An antibody against the helical face of FlgN

The antibody in this series covers a helical surface of the FlgN protein from Candidatus Kryptonia, where leucine and isoleucine side chains lie among acidic and basic ones. All structures and outcomes described here come from computation, and none from experiment.

Target sequence: MKKFNSNTQLVQLIFDKLKEILELTLLIREMIVKEELETLPDHLSRREQKIEELSEFLNEFKKVKDKTMDPQRIRLEINAILDEVLKIDAENADNIREKMKRISEELNRLIERRKILNYLR

Starting antibody Fv: VH: QVQLVQSGAEVKKPGASVKVSCKASGYGFTGYLMHWVRQAPGQGLEWMGYIRPADGYTKYHQNFKDRVTMTRDTSISTAYMELSRLRSDDTAVYYCAREDYSDKRDNKLEYWGQGTTVTVSS VL: DIVMSQSPSSLSASVGDRVTITCKSSQSVTLYLDGKNQLAWYQQKPGKSPKLLIYWASNRASGVPDRFSGSGSGTDFTLTISSLQPEDFATYYCQQTLGSYTFGQGTKLEIK

Heavy and light chain residues carry the prefixes H: and L:, and target residues have none. Numbering runs sequentially along each chain. At the start, the light chain covers F15, K19 and the stretch from R73 to I81, while the heavy chain covers L22, R29 and the stretch from D83 to D94. Both reach K87. Each variant makes one change to the incumbent, the best design so far, and is compared with it.

We begin with L:Y32S in CDR-L1. The tyrosine rests against F15, and its backbone hydrogen bonds to E77. Predicted binding is stronger, and this variant becomes the incumbent. Serine gives up the F15 contact but keeps the backbone bond and adds its own hydrogen bond to E77, while H:R105 gains a salt bridge with E84. A small hydroxyl probably suits the neighbouring carboxylate better than a large ring does.

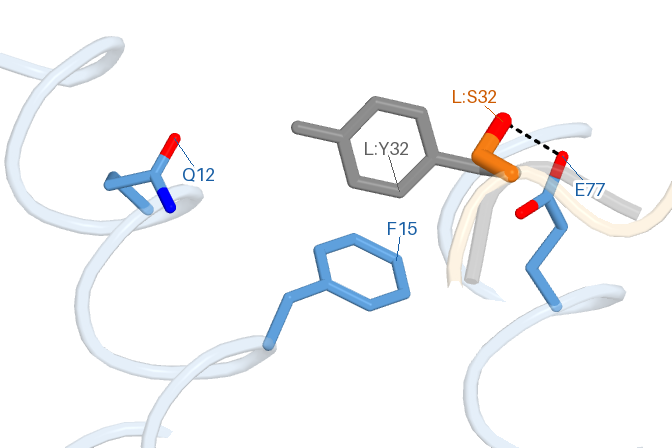
L:Y32S beside Q12, F15 and E77, with the old side chain gray, the new one orange and target residues blue. In every panel, a dashed line is a polar contact in that particular model; only those that persist from model to model count as bonds in the text.

H:G31K puts lysine at a CDR-H1 glycine that grazes K87, A90, E91 and D94. The change is predicted to be harmless, without a gain, so the incumbent stays. Lysine only brushes D94 and N95. Elsewhere, gains and losses seem to cancel: H:N107 gains a hydrogen bond to E84, for example, while H:T30 loses one to target R97.

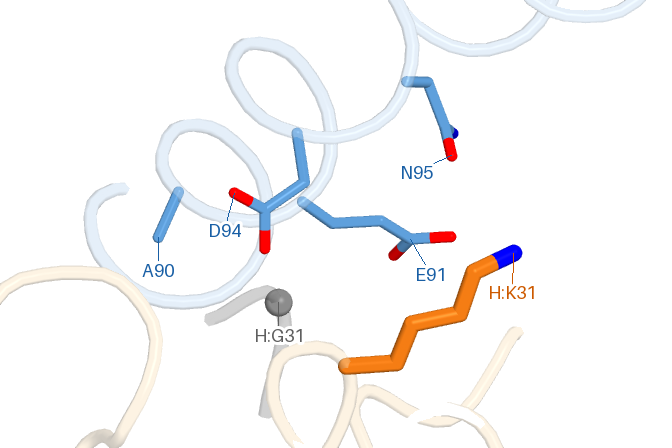
H:G31K with A90, E91, D94 and N95.

In CDR-H2, H:Y50I replaces a tyrosine in light contact with D83. This variant is inferior by the score. Isoleucine makes no lasting contact with the target. So small a loss explains little, though the ring may also support neighbouring antibody residues.

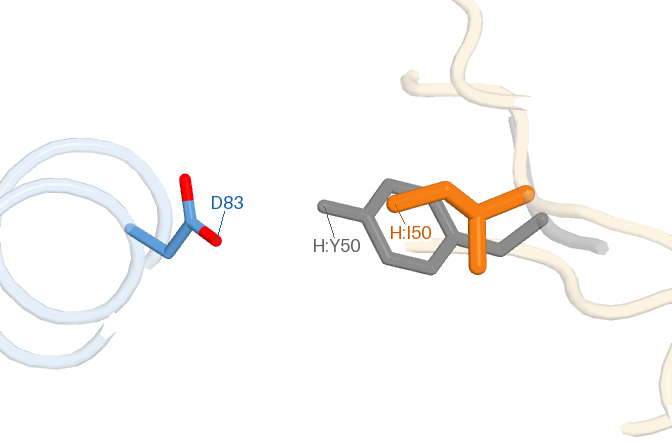
H:Y50I with D83.

L:L33N alters the CDR-L1 leucine that nestles against K19 and I81. Predicted binding is much weaker. The antibody can no longer be placed reliably on the target. A polar amide is probably a poor partner for I81 and the hydrocarbon stem of K19.

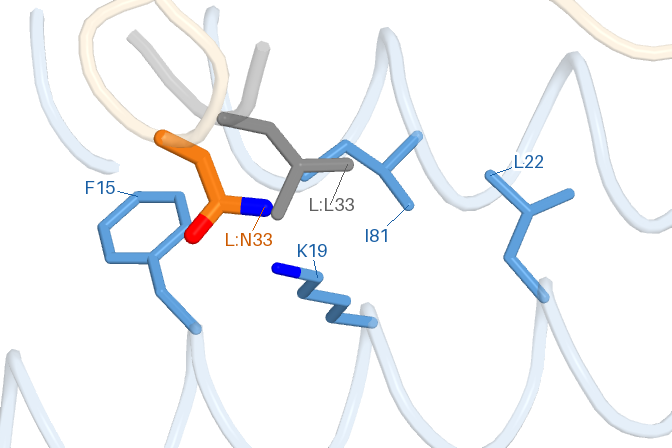
L:L33N with F15, K19, L22 and I81.

H:R52M exchanges the CDR-H2 arginine lying against L86 for methionine. The change is predicted to be harmful. The antibody sits differently in the model, with methionine against Q9 and L13. Arginine may help set the original orientation, but the shift makes it hard to blame any single contact.

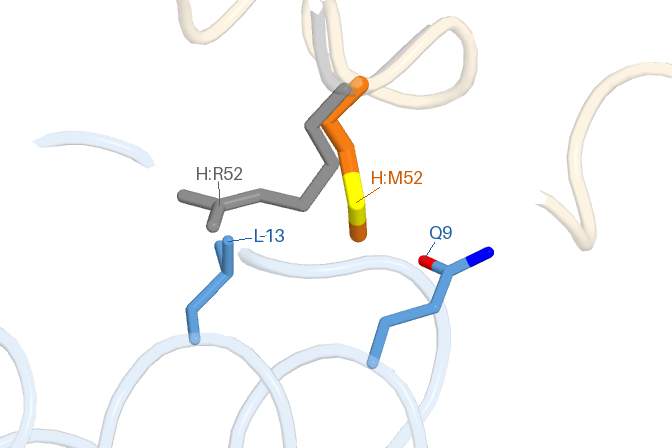
H:R52M with Q9 and L13, the old binder overlaid on the new pose.

H:G31F returns to the glycine that skims K87, A90, E91 and D94, now with an aromatic ring. By the score, the variant is far inferior. Phenylalanine presses on D94, while H:T30 loses its hydrogen bond to target R97 and H:R52 loses its contact with L86. Since lysine is tolerated here, the likely problem is a rigid, nonpolar ring beside an acidic surface, where a flexible chain can bend away.

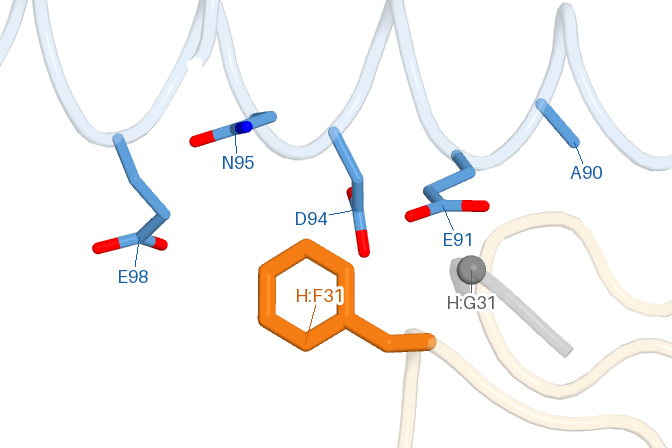
H:G31F with A90, E91, D94, N95 and E98.

L:Q27Y replaces a CDR-L1 glutamine that hydrogen bonds to R73. Predicted binding is weaker. Tyrosine lies against R73 and L76 and forms a hydrogen bond with D70, but the bond to R73 is gone. That bond may be worth more than the added contacts.

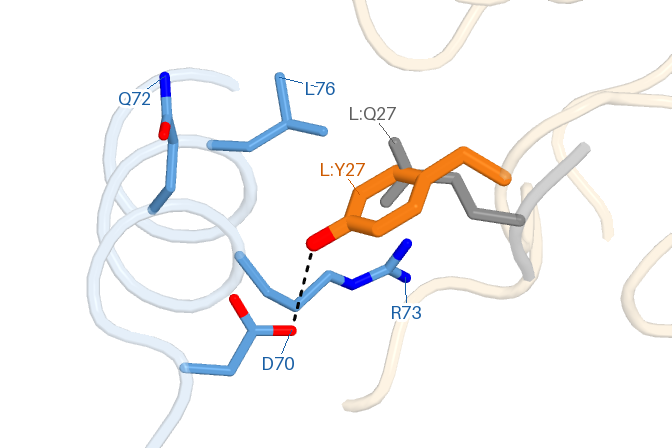
L:Q27Y with D70, Q72, R73 and L76.

In CDR-L3, L:L98Y swaps the leucine resting on L76 for tyrosine. This is predicted to be very harmful. The modelled complex is too uncertain to show new contacts. Plausibly, the space beside L76 fits an aliphatic side chain but cannot take a longer ring with a polar tip.

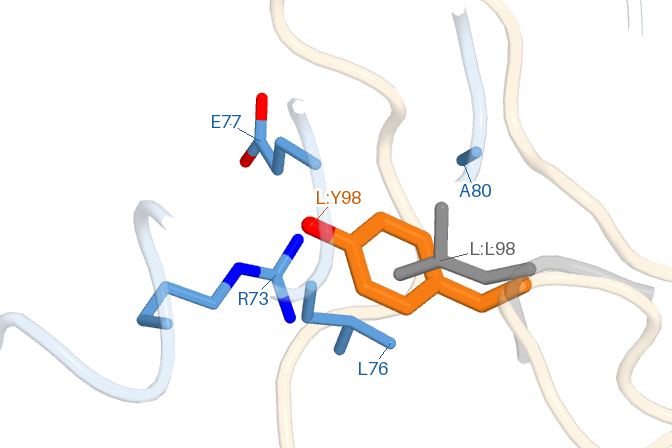
L:L98Y with R73, L76, E77 and A80, the variant overlaid on the earlier design's pose.

L:L33F revisits the leucine against K19 and I81. Predicted binding is about the same, and the incumbent stays. Phenylalanine keeps both partners and also reaches L18 and L22. However, L:L31 loses its contact with I81, and E84 trades its salt bridge with H:R105 for a hydrogen bond with H:N107. Taken with the asparagine result, this suggests that hydrophobic character matters more here than exact shape.

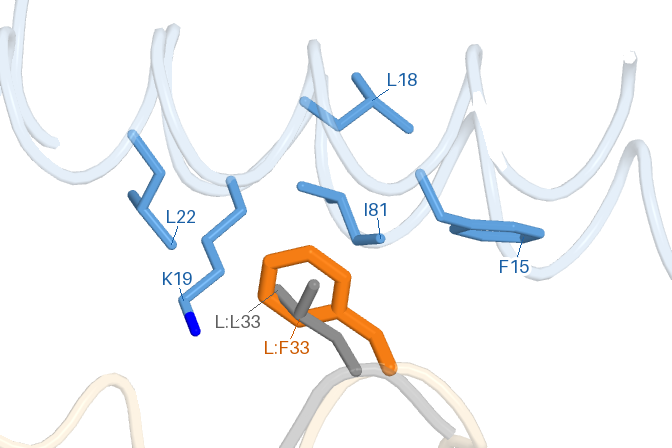
L:L33F with F15, L18, K19, L22 and I81.

L:L98I turns the leucine on L76 into its isomer. The score barely distinguishes the two, so leucine is retained. Isoleucine still meets L76, and E84 again exchanges the H:R105 salt bridge for a bond with H:N107. Unlike tyrosine, an aliphatic group of the same size appears to fit.

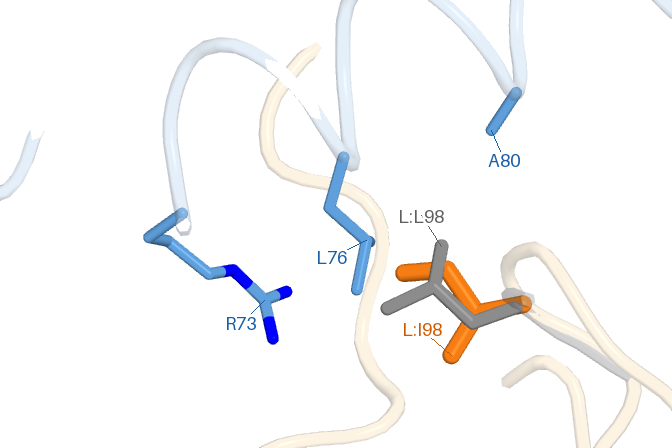
L:L98I with R73, L76 and A80.

H:K108F changes a CDR-H3 lysine that has no consistent contact with the target. Predicted binding is far weaker. No dependable arrangement of the complex emerges, and direct contacts do not explain the loss. The lysine may help maintain the shape of its loop.

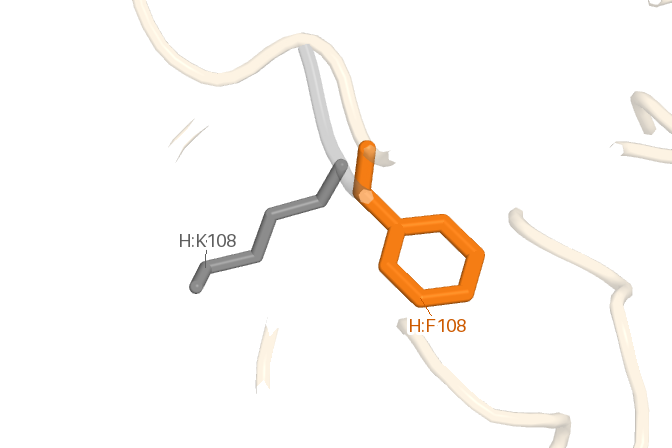
H:K108F overlaid on the earlier design's pose, with no target residue near enough to draw.

H:G28D places aspartate at a CDR-H1 glycine that just reaches D94. The variant is inferior by the score. Aspartate touches D94 and brings its negative charge close to both D94 and E98. Repulsion probably outweighs the packing that H:Y101 gains against E91.

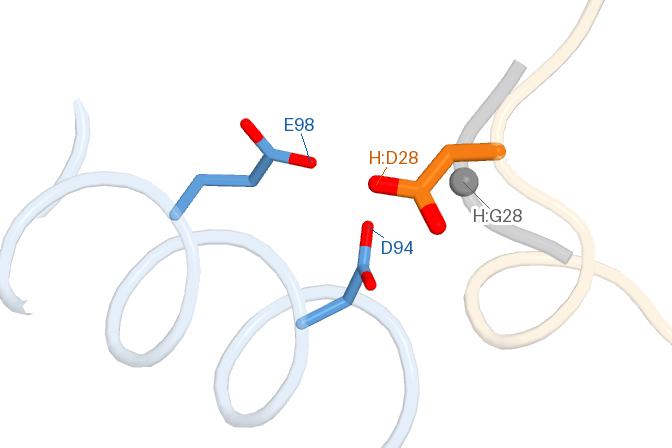
H:G28D with D94 and E98.

H:D106Y replaces a CDR-H3 aspartate that has no regular partner on the target. The change is predicted to be helpful and joins L:Y32S in the incumbent. Tyrosine lies against E84, K87 and I88, and hydrogen bonds to E91 through its side chain and to E84 through its backbone. H:K104 gains a backbone bond to R29, although K87 loses its packing with H:Y101 and its bond with H:N107. Tyrosine likely suits this mixed patch because it covers nonpolar atoms, offers a hydroxyl and removes a negative charge near two glutamates.

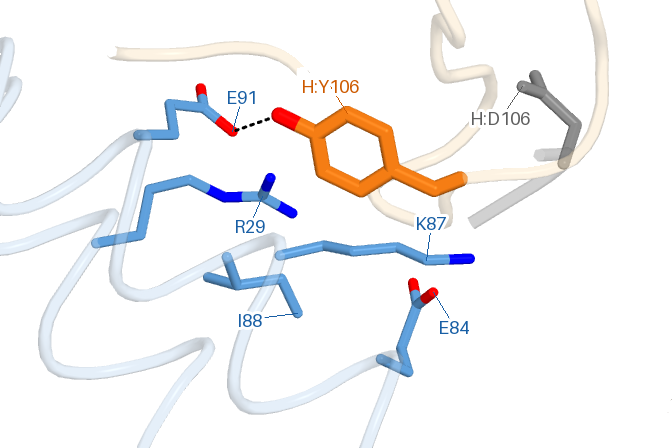
H:D106Y with R29, E84, K87, I88 and E91, the old binder overlaid on the new pose.

L:T97R introduces arginine at a CDR-L3 threonine that makes no sustained target contact. This variant is superior by the score and becomes the incumbent. The arginine's only notable interaction is its closeness to K87, another positive charge, so the contacts do not explain the gain.

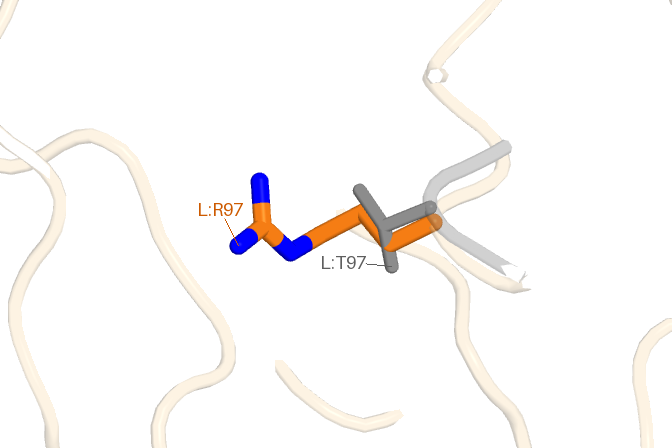
L:T97R, with no target residue near enough to draw.

L:L31G removes the side chain of a CDR-L1 leucine that leans on E77 and I81. Predicted binding is much weaker, and the leucine stays. Glycine retains only a glancing contact with E77. Uncovering I81 is the likely cost, perhaps along with a looser loop.

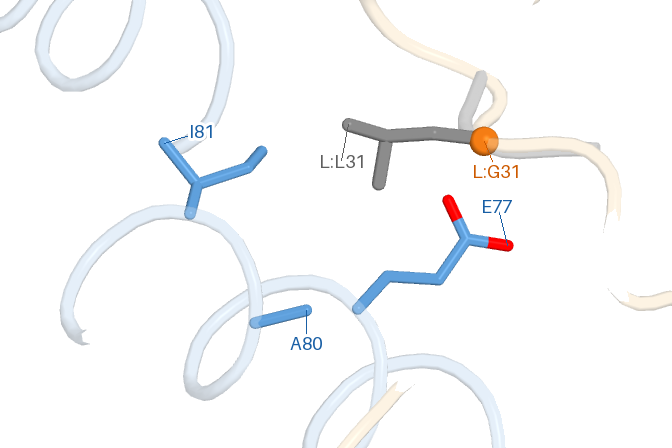
L:L31G with E77, A80 and I81.

The best design overall carries L:Y32S, H:D106Y and L:T97R. Its predicted binding is far stronger than that of the start, and its interface is modelled with confidence.

Final sequence: VH: QVQLVQSGAEVKKPGASVKVSCKASGYGFTGYLMHWVRQAPGQGLEWMGYIRPADGYTKYHQNFKDRVTMTRDTSISTAYMELSRLRSDDTAVYYCAREDYSDKRYNKLEYWGQGTTVTVSS VL: DIVMSQSPSSLSASVGDRVTITCKSSQSVTLSLDGKNQLAWYQQKPGKSPKLLIYWASNRASGVPDRFSGSGSGTDFTLTISSLQPEDFATYYCQQRLGSYTFGQGTKLEIK

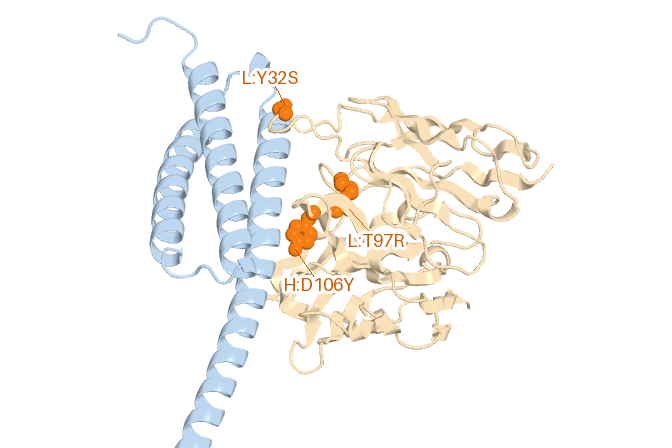
The whole final complex, with the target pale blue, the binder pale orange and the side chains that differ from the start as orange spheres.

What does this surface want from a binder? On the light chain, the predictions favor hydrophobic cover for I81 and L76: leucine at L:31, leucine or phenylalanine at L:33, and leucine or isoleucine at L:98. Beside these they favor hydrogen bonding side chains, with L:Q27 facing R73 and L:S32 facing E77. Arginine is preferred to threonine at L:97, for unclear reasons.

On the heavy chain, they favor tyrosine at H:106, spanning the patch from E84 to E91, and keeping H:Y50, H:R52 and H:K108. Salt bridges from H:K59 to D83, H:E99 to K87 and H:R105 to E84 also support the modelled interface, though no variant tests those positions. The predictions argue against stripping the side chain from L:31, making L:33 polar, placing large rings at H:31, L:27 or L:98, and bringing negative charge near D94 and E98.